The target was a MarR family transcriptional regulator.

Target sequence: MIKGANHISEQIHFVSILQKSYIQKQLSKIELNEIQARTINYILTHPGTIQRDLAQYLGKQDATITNILKNLEKGKYITRKITVGNERQKQLYLTEGGEKLAELIQNIFFDLEKVILSSLSNSEINNLMNGLKKVSHDLEQNT

Starting nanobody, numbered sequentially: QVQLQESGGGLVQAGGSLRLSCAASGNIRALLVMGWYRQAPGKEREFVAAIRSSGSTDYADSVKGRFTISRDNAKNTVYLQMNSLKPEDTAVYYCASFFNYYWGQGTQVTVSS

Here is the predicted structure of the unmutated complex.
Amino acid sequence: MIKGANHISEQIHFVSILQKSYIQKQLSKIELNEIQARTINYILTHPGTIQRDLAQYLGKQDATITNILKNLEKGKYITRKITVGNERQKQLYLTEGGEKLAELIQNIFFDLEKVILSSLSNSEINNLMNGLKKVSHDLEQNT
Amino acid sequence: QVQLQESGGGLVQAGGSLRLSCAASGNIRALLVMGWYRQAPGKEREFVAAIRSSGSTDYADSVKGRFTISRDNAKNTVYLQMNSLKPEDTAVYYCASFFNYYWGQGTQVTVSS
């Protein structure tokens, strides 16, 4: 755990690590990792997506996505359907079990949001959000 | 693939009540955690209330005891009952799925003193 940061950039990094640790700890209780969870949520919101679009969204190589999809299919959380005339691009859908898992995943991320919101006043939340947006804008322009 | 449409906003005197509705259409199976957010002039959007498909709810501290979120799964509609309204509740209210993937267009609530 990183502690004692004296600079805003180090504080942002430190909080990001804590959030990641919280999420991974909660996901492990339902036998998932973060990549699997984001895969399930993406398929929920993009039914019929293909592996290439999922890989692009997650920023991962196809081999990594192939392994994730095999594990999720073995767990009966997703199904694949062959597009008529294009058997190389299978469409991905959640099963009923996958949709129930997606709800557990969304609850975990929502619980993190509640922890963050409970730490701050409404005024502090507003100022923090505004500040983070300004910093993000300037960082995007300088890269 | 999901459309959210808010209604029920308007002008009301302080202490009054309004009921907002959010009708959903399209891929409604993706709407697992639904909520209301609001944005006052010059401020960022803030969380107001959320309801899960199970029916369990969460509220921002500023609205606890005054606002009630509910869900009618048969009508694919989420409601926000707003009682004891205050001028600081004046904002555009947005219906949204959690993680901000789907948003409505917003409905104006104005509370006059």
């Amino acid at each position: 755990m990183i502690k004692g940061a004296n600079h805003i950039s180090e504080q942002i990094h430190f909080v990001s690590i804590l959030q990641k640790s919280y999420i991974q700890k909660q996901l492990s209780k339902i036998e998932l990792n973060e990549i699997q969870a984001r895969t399930i949520n993406y398929i929920l919101t993009h039914p019929g997506t293909i592996q290439r679009d999922l890989a692009q969204y997650l920023g991962k190589q196809d081999a990594t996505i192939t392994n994730i999809l095999k594990n999720l299919e073995k767990g009966k959380y997703i199904t694949r359907k062959i597009t008529v005339g294009n058997e190389r691009q299978k469409q991905l859908y959640l099963t009923e079990g996958g949709e129930k898992l997606a709800e557990l995943i969304q609850n975990i991320f929502f619980d993190l949001e509640k922890v963050i919101l409970s730490s701050l006043s409404n005024s502090e939340i507003n100022n923090l959000m505004n500040g983070l947006k300004k910093v993000s804008h300037d960082l995007e322009q300088n890269t | 693939q999901v459309q959210l449409q808010e209604s029920g906003g308007g002008l009301v005197q302080a202490g009054g009540s309004l009921r907002l509705s959010c009708a959903a259409s399209g891929n409604i199976r993706a709407l697992l955690v639904m909520g209301w957010y609001r944005q006052a002039p010059g401020k960022e959007r803030e969380f107001v209330a959320a309801i899960r498909s199970s029916g369990s709810t969460d509220y921002a501290d500023s609205v606890k005891g005054r606002f009630t979120i509910s869900r009618d799964n048969a009508k694919n509609t989420v409601y926000l009952q707003m009682n004891s309204l205050k001028p600081e509740d004046t904002a555009v209210y947005y219906c949204a799925s959690f993680f901000n993937y789907y948003w409505g267009q917003g409905t104006q609530v104005t509370v006059s003193s």

All structures and binding outcomes here came from computed models of the interface, and none was tested by experiment.

The first variant made Ser53→His/Phe98→Asn in the nanobody's CDR2 and CDR3. Neither original residue had assignable contacts, because the starting design, which served as the baseline, could not be placed reliably on the target. Predicted affinity fell. The variant had no dependable pose either, leaving the drop unexplained.

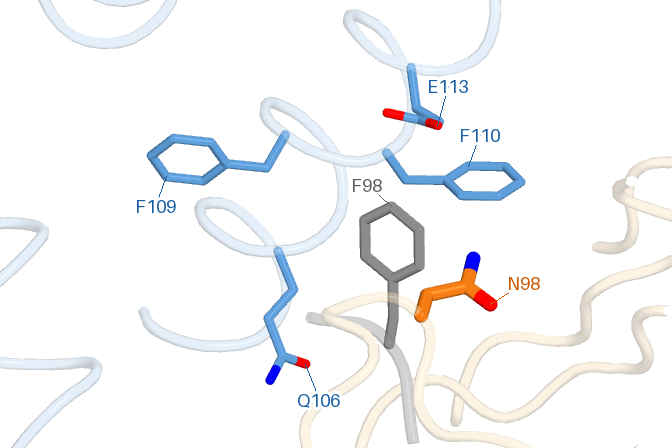
Phe98→Asn near target Gln106, Phe109, Phe110 and Glu113, with the old side chain in gray, the new one in orange and target residues in blue. In every panel, a dashed line is a polar contact in that particular model; the text counts only contacts that most of the models share.

Phe99→Lys put a charge in place of a CDR3 aromatic whose partners were likewise unknown. This variant was predicted to bind worse, and its placement remained uncertain.

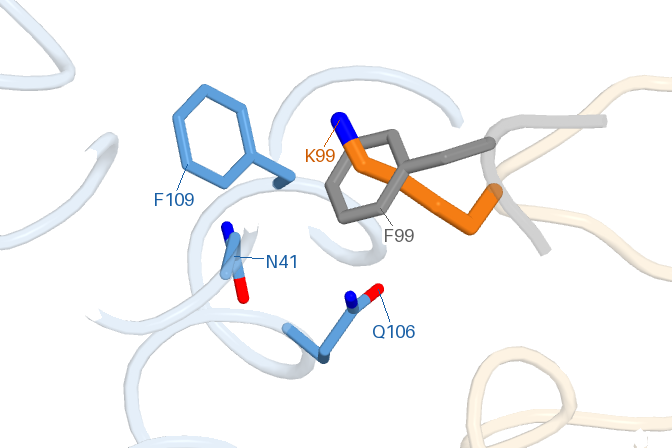
Phe99→Lys with target Asn41, Gln106 and Phe109.

Phe98→Met exchanged the neighboring ring for a flexible hydrophobic chain. Predicted affinity was essentially unchanged. No clear binding mode emerged, and the starting design stayed the baseline.

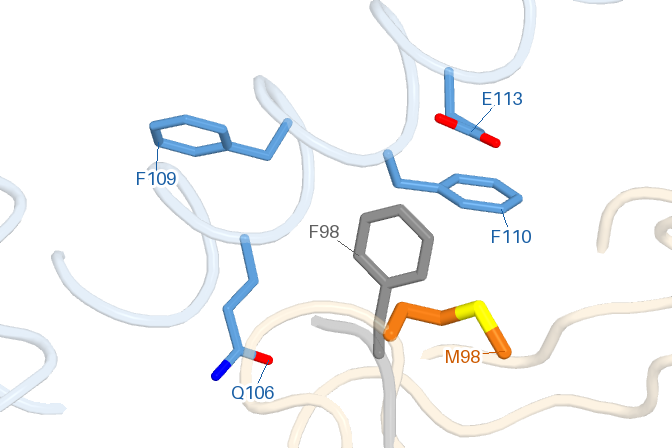
Phe98→Met with target Gln106, Phe109, Phe110 and Glu113.

Arg29→Lys/Phe99→Leu changed one residue each in CDR1 and CDR3, again with no established contacts. The pair was predicted to stabilize the complex greatly and became the baseline. A credible pose now appeared, in which Lys29 formed a salt bridge with target Glu99 and Leu99 rested against target Gln106 and Phe109. Leucine may have fitted where a ring was too bulky and lysine too polar, but neither mutation was tried alone, so the credit belonged to the pair.

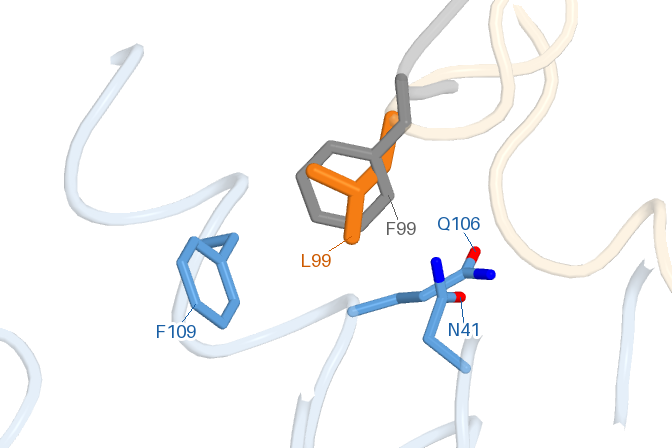
Phe99→Leu with target Asn41, Gln106 and Phe109.

Leu32→Ser/Arg52→Thr shortened two side chains. In CDR1, Leu32 had nestled among target Leu44, Ala102, Glu103 and Gln106. In CDR2, Arg52 had touched target Asn107 and paired with Asp111, though close to the like charge of Lys114. Predicted affinity fell. Ser32 hydrogen-bonded to target Gln106 but no longer reached Leu44 or Ala102, while Thr52 met target Phe110 and offered no salt bridge. Framework Glu44 also lost target Met129 and Lys133. The new contacts probably could not repay these losses, though each mutation's share was unclear.

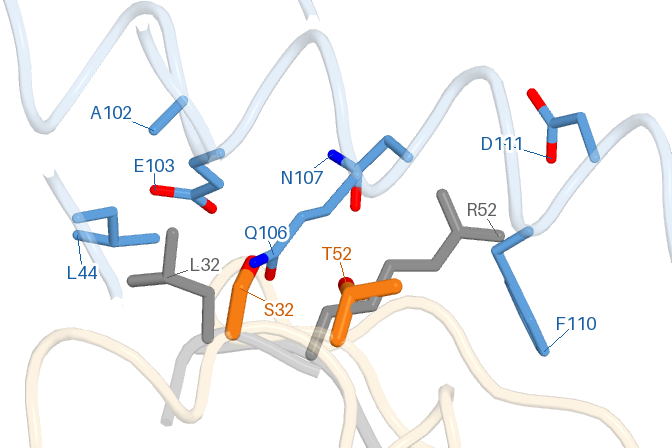
Leu32→Ser/Arg52→Thr with target Leu44, Glu103, Gln106, Asn107, Phe110 and Asp111.

Ile28→Thr altered a CDR1 residue that had no persistent contact with the target. The predicted stability of the complex hardly moved, and the mutation was not kept. Threonine found no lasting partner either, suggesting that this side chain mattered little to the interface.

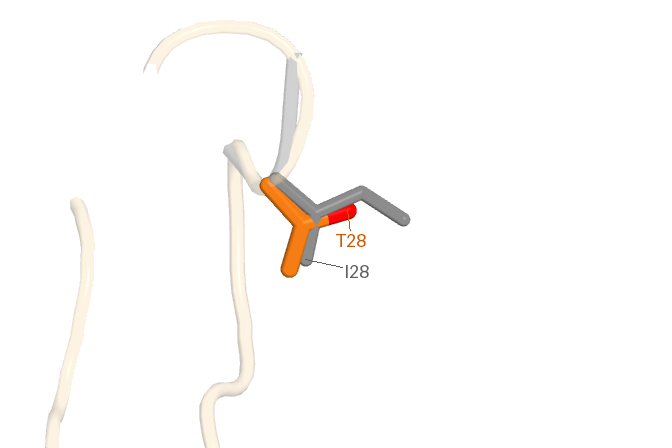
Ile28→Thr, with no target residue near enough to draw.

Next came Asp58→Arg/Asn100→Gly. Asp58 in CDR2 had lain against target Phe110 and formed a salt bridge with Lys114, while Asn100 in CDR3 had hydrogen-bonded to target Asn41 and touched Thr45. The variant was predicted to bind far worse and could no longer be placed with confidence. Arginine plausibly repelled target Lys114, and glycine removed a polar side chain and may have loosened CDR3.

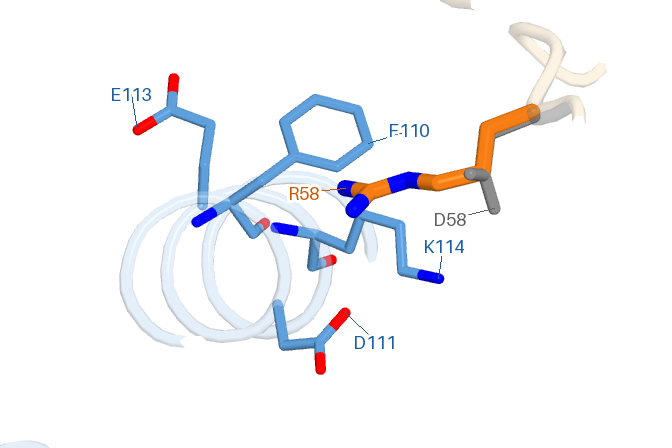
Asp58→Arg laid onto the baseline's pose, with target Phe110, Asp111, Glu113 and Lys114.

Asp58→Ser, made alone, put a neutral residue at the same site beside target Phe110 and Lys114. It was predicted to destabilize the complex. Serine kept both neighbors and hydrogen-bonded to the lysine, and binder Arg52 gained contact with Phe110, but the salt bridge was gone. Together with the previous variant, this pointed to a preference for negative charge at position 58.

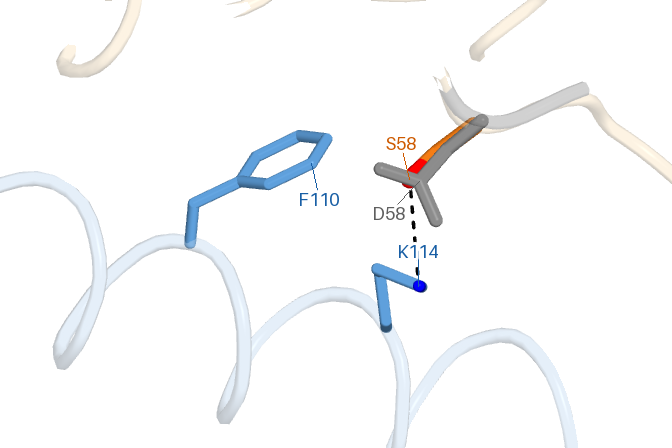
Asp58→Ser with target Phe110 and Lys114.

Ala30→Tyr/Ser53→Asn enlarged two small residues. Ala30 in CDR1 had sat against target Leu44 and Thr45, and Ser53 had hydrogen-bonded to target Glu103. Predicted affinity fell sharply, and no reliable pose remained. Crowding by the tyrosine was a plausible cause, although both variants that enlarged Ser53 had fared poorly, so that change could also have contributed.

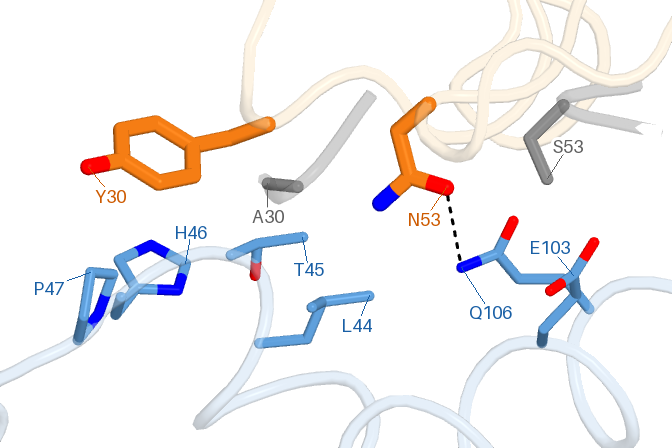
Ala30→Tyr/Ser53→Asn with target Leu44, Thr45, His46, Pro47, Glu103 and Gln106.

Val33→Ile added one carbon to a CDR1 side chain that touched target Phe110. Predicted affinity rose, and the mutation joined the baseline. Ile33 kept that contact and also reached target Gln106, while binder Arg52 settled against Phe110. The longer branch likely filled spare room along the target helix while preserving valine's hydrophobic, β-branched character.

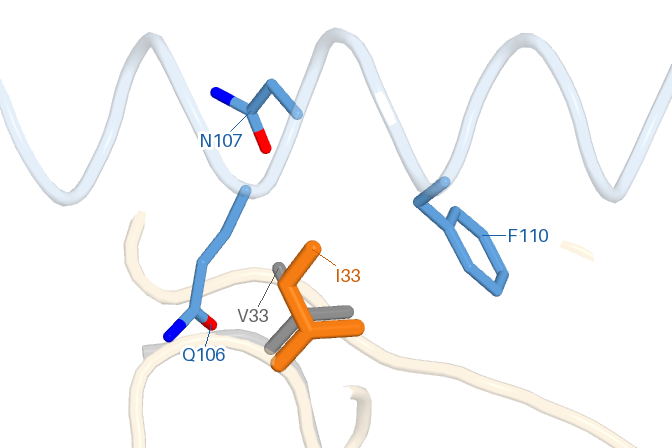
Val33→Ile with target Gln106, Asn107 and Phe110.

Ile33→Thr then placed a smaller, polar residue at this contact with target Gln106 and Phe110. The complex was predicted to be strongly destabilized. Thr33 made a backbone hydrogen bond to Gln106, and binder Asn100 regained its intermittent bond to target Asn41, but the packing at position 33 disappeared. Since threonine is close to valine in shape, the likely problem was a hydroxyl where the target's ring favored hydrocarbon.

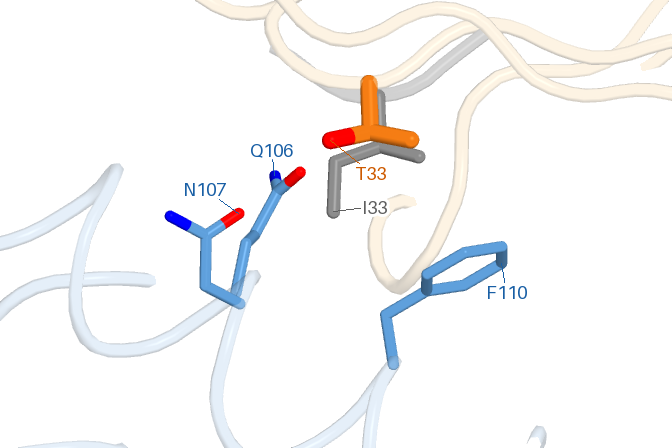
Ile33→Thr with target Gln106, Asn107 and Phe110.

Phe98→Leu replaced the CDR3 ring that now lay against target Phe109, Phe110 and Glu113. A large fall in predicted affinity followed. Leucine retained only Phe110, and the losses spread: binder Ile33, Phe47 and Arg52 lost their interactions with target Phe110, Leu117 and Asp111, respectively, although Ile33 picked up Asn107. The ring probably braced the wider interface. Methionine had been tolerated here, but only in a design with no defined pose to disrupt.

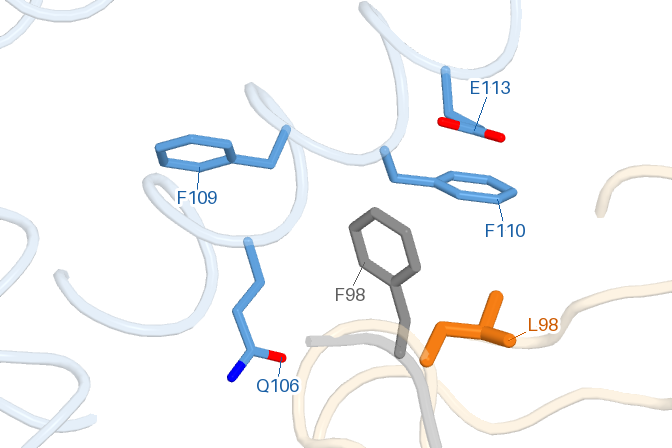
Phe98→Leu with target Gln106, Phe109, Phe110 and Glu113.

Leu32→Gly removed the side chain lodged among target Leu44, Ala102, Glu103 and Gln106. This variant was predicted to bind much worse. Glycine merely grazed Gln106, and although binder Ile33 gained a backbone hydrogen bond there, Arg52 lost its bond to target Asn107. As the serine variant had suggested, this patch seemed to need hydrophobic bulk.

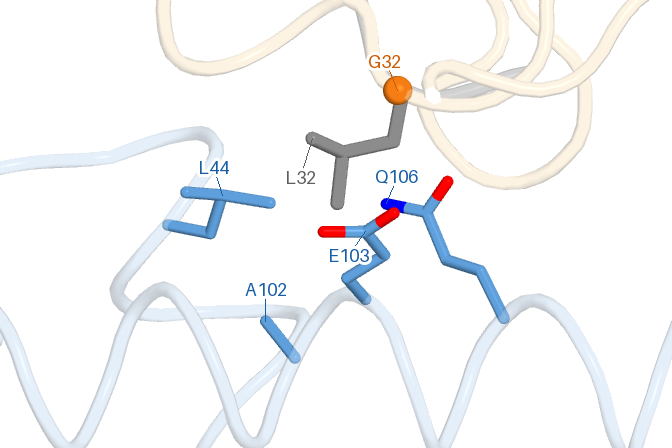
Leu32→Gly with target Leu44, Ala102, Glu103 and Gln106.

Tyr102→Lys changed a CDR3 residue that only brushed target Thr45. Predicted affinity fell. Lysine made no lasting contact, but the loss of so faint an interaction did not readily explain the result.

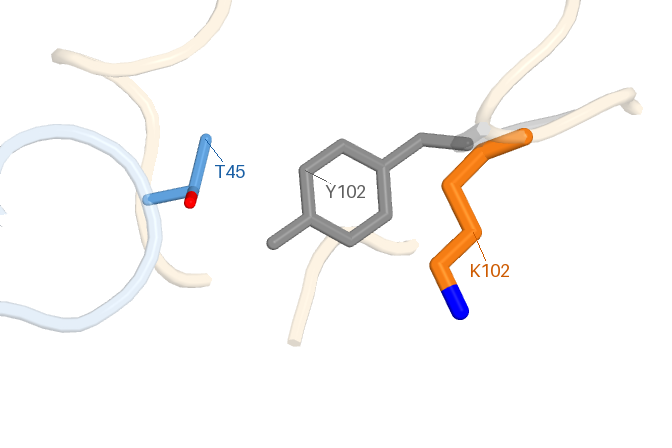
Tyr102→Lys with target Thr45.

Tyr101→Gly removed the adjacent CDR3 ring, which had no stable partner on the target. The variant was predicted to bind better and became the baseline. Glycine did not engage the target either, but the hydrogen bond from binder Asn100 to target Asn41 returned. A freer backbone may have helped the loop settle, though that bond had also appeared with Ile33→Thr and was an incomplete explanation.

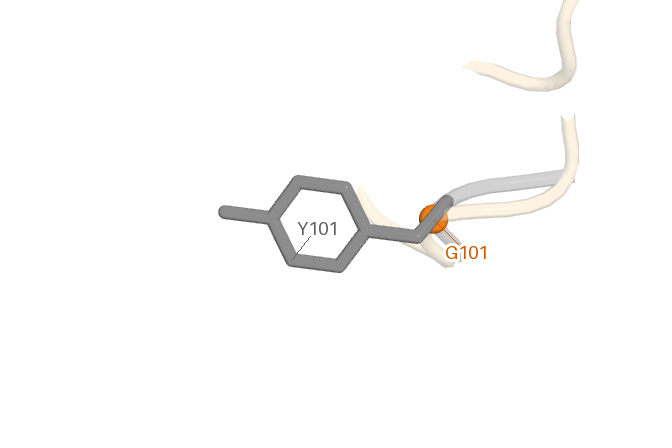
Tyr101→Gly, with no target residue near enough to draw.

The best design carried Arg29→Lys/Val33→Ile/Phe99→Leu/Tyr101→Gly. It had a confidently modelled interface and was predicted to bind far better than the starting nanobody.

Final sequence: QVQLQESGGGLVQAGGSLRLSCAASGNIKALLIMGWYRQAPGKEREFVAAIRSSGSTDYADSVKGRFTISRDNAKNTVYLQMNSLKPEDTAVYYCASFLNGYWGQGTQVTVSS

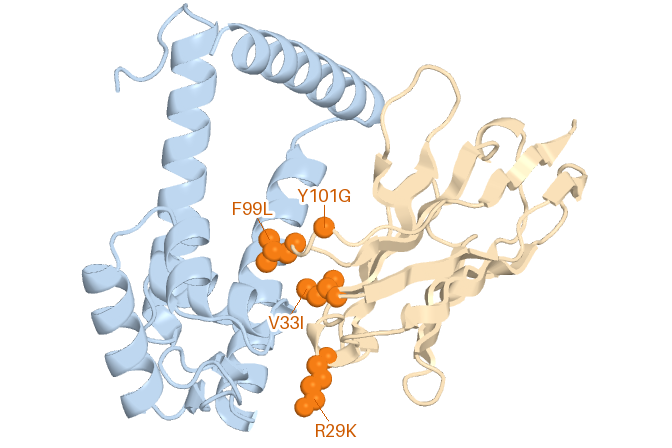
The final complex, with the target in pale blue, the binder in pale orange and side chains that differ from the start as orange spheres.

Overall, the predictions favored hydrophobic coverage of the target helix bearing Gln106, Phe109 and Phe110. On the binder, that meant an aromatic ring at 98, isoleucine at 33 and leucine at 32, which also reached target Leu44. Leu99 and Lys29, the latter facing target Glu99, were favored as a pair. Beside this core, the models preferred an acidic residue at 58 opposite target Lys114. The best design also kept Arg52 paired with target Asp111, Asn100 bonded to target Asn41 and framework Glu44 paired with target Lys133, though none was tested alone. Glycine was preferred to tyrosine at 101, and tyrosine to lysine at 102. The predictions argued against small or polar residues at 32 and 33, trading the ring at 98 for leucine, placing lysine at 99, neutralizing or reversing the charge at 58, and enlarging Ala30 and Ser53 together.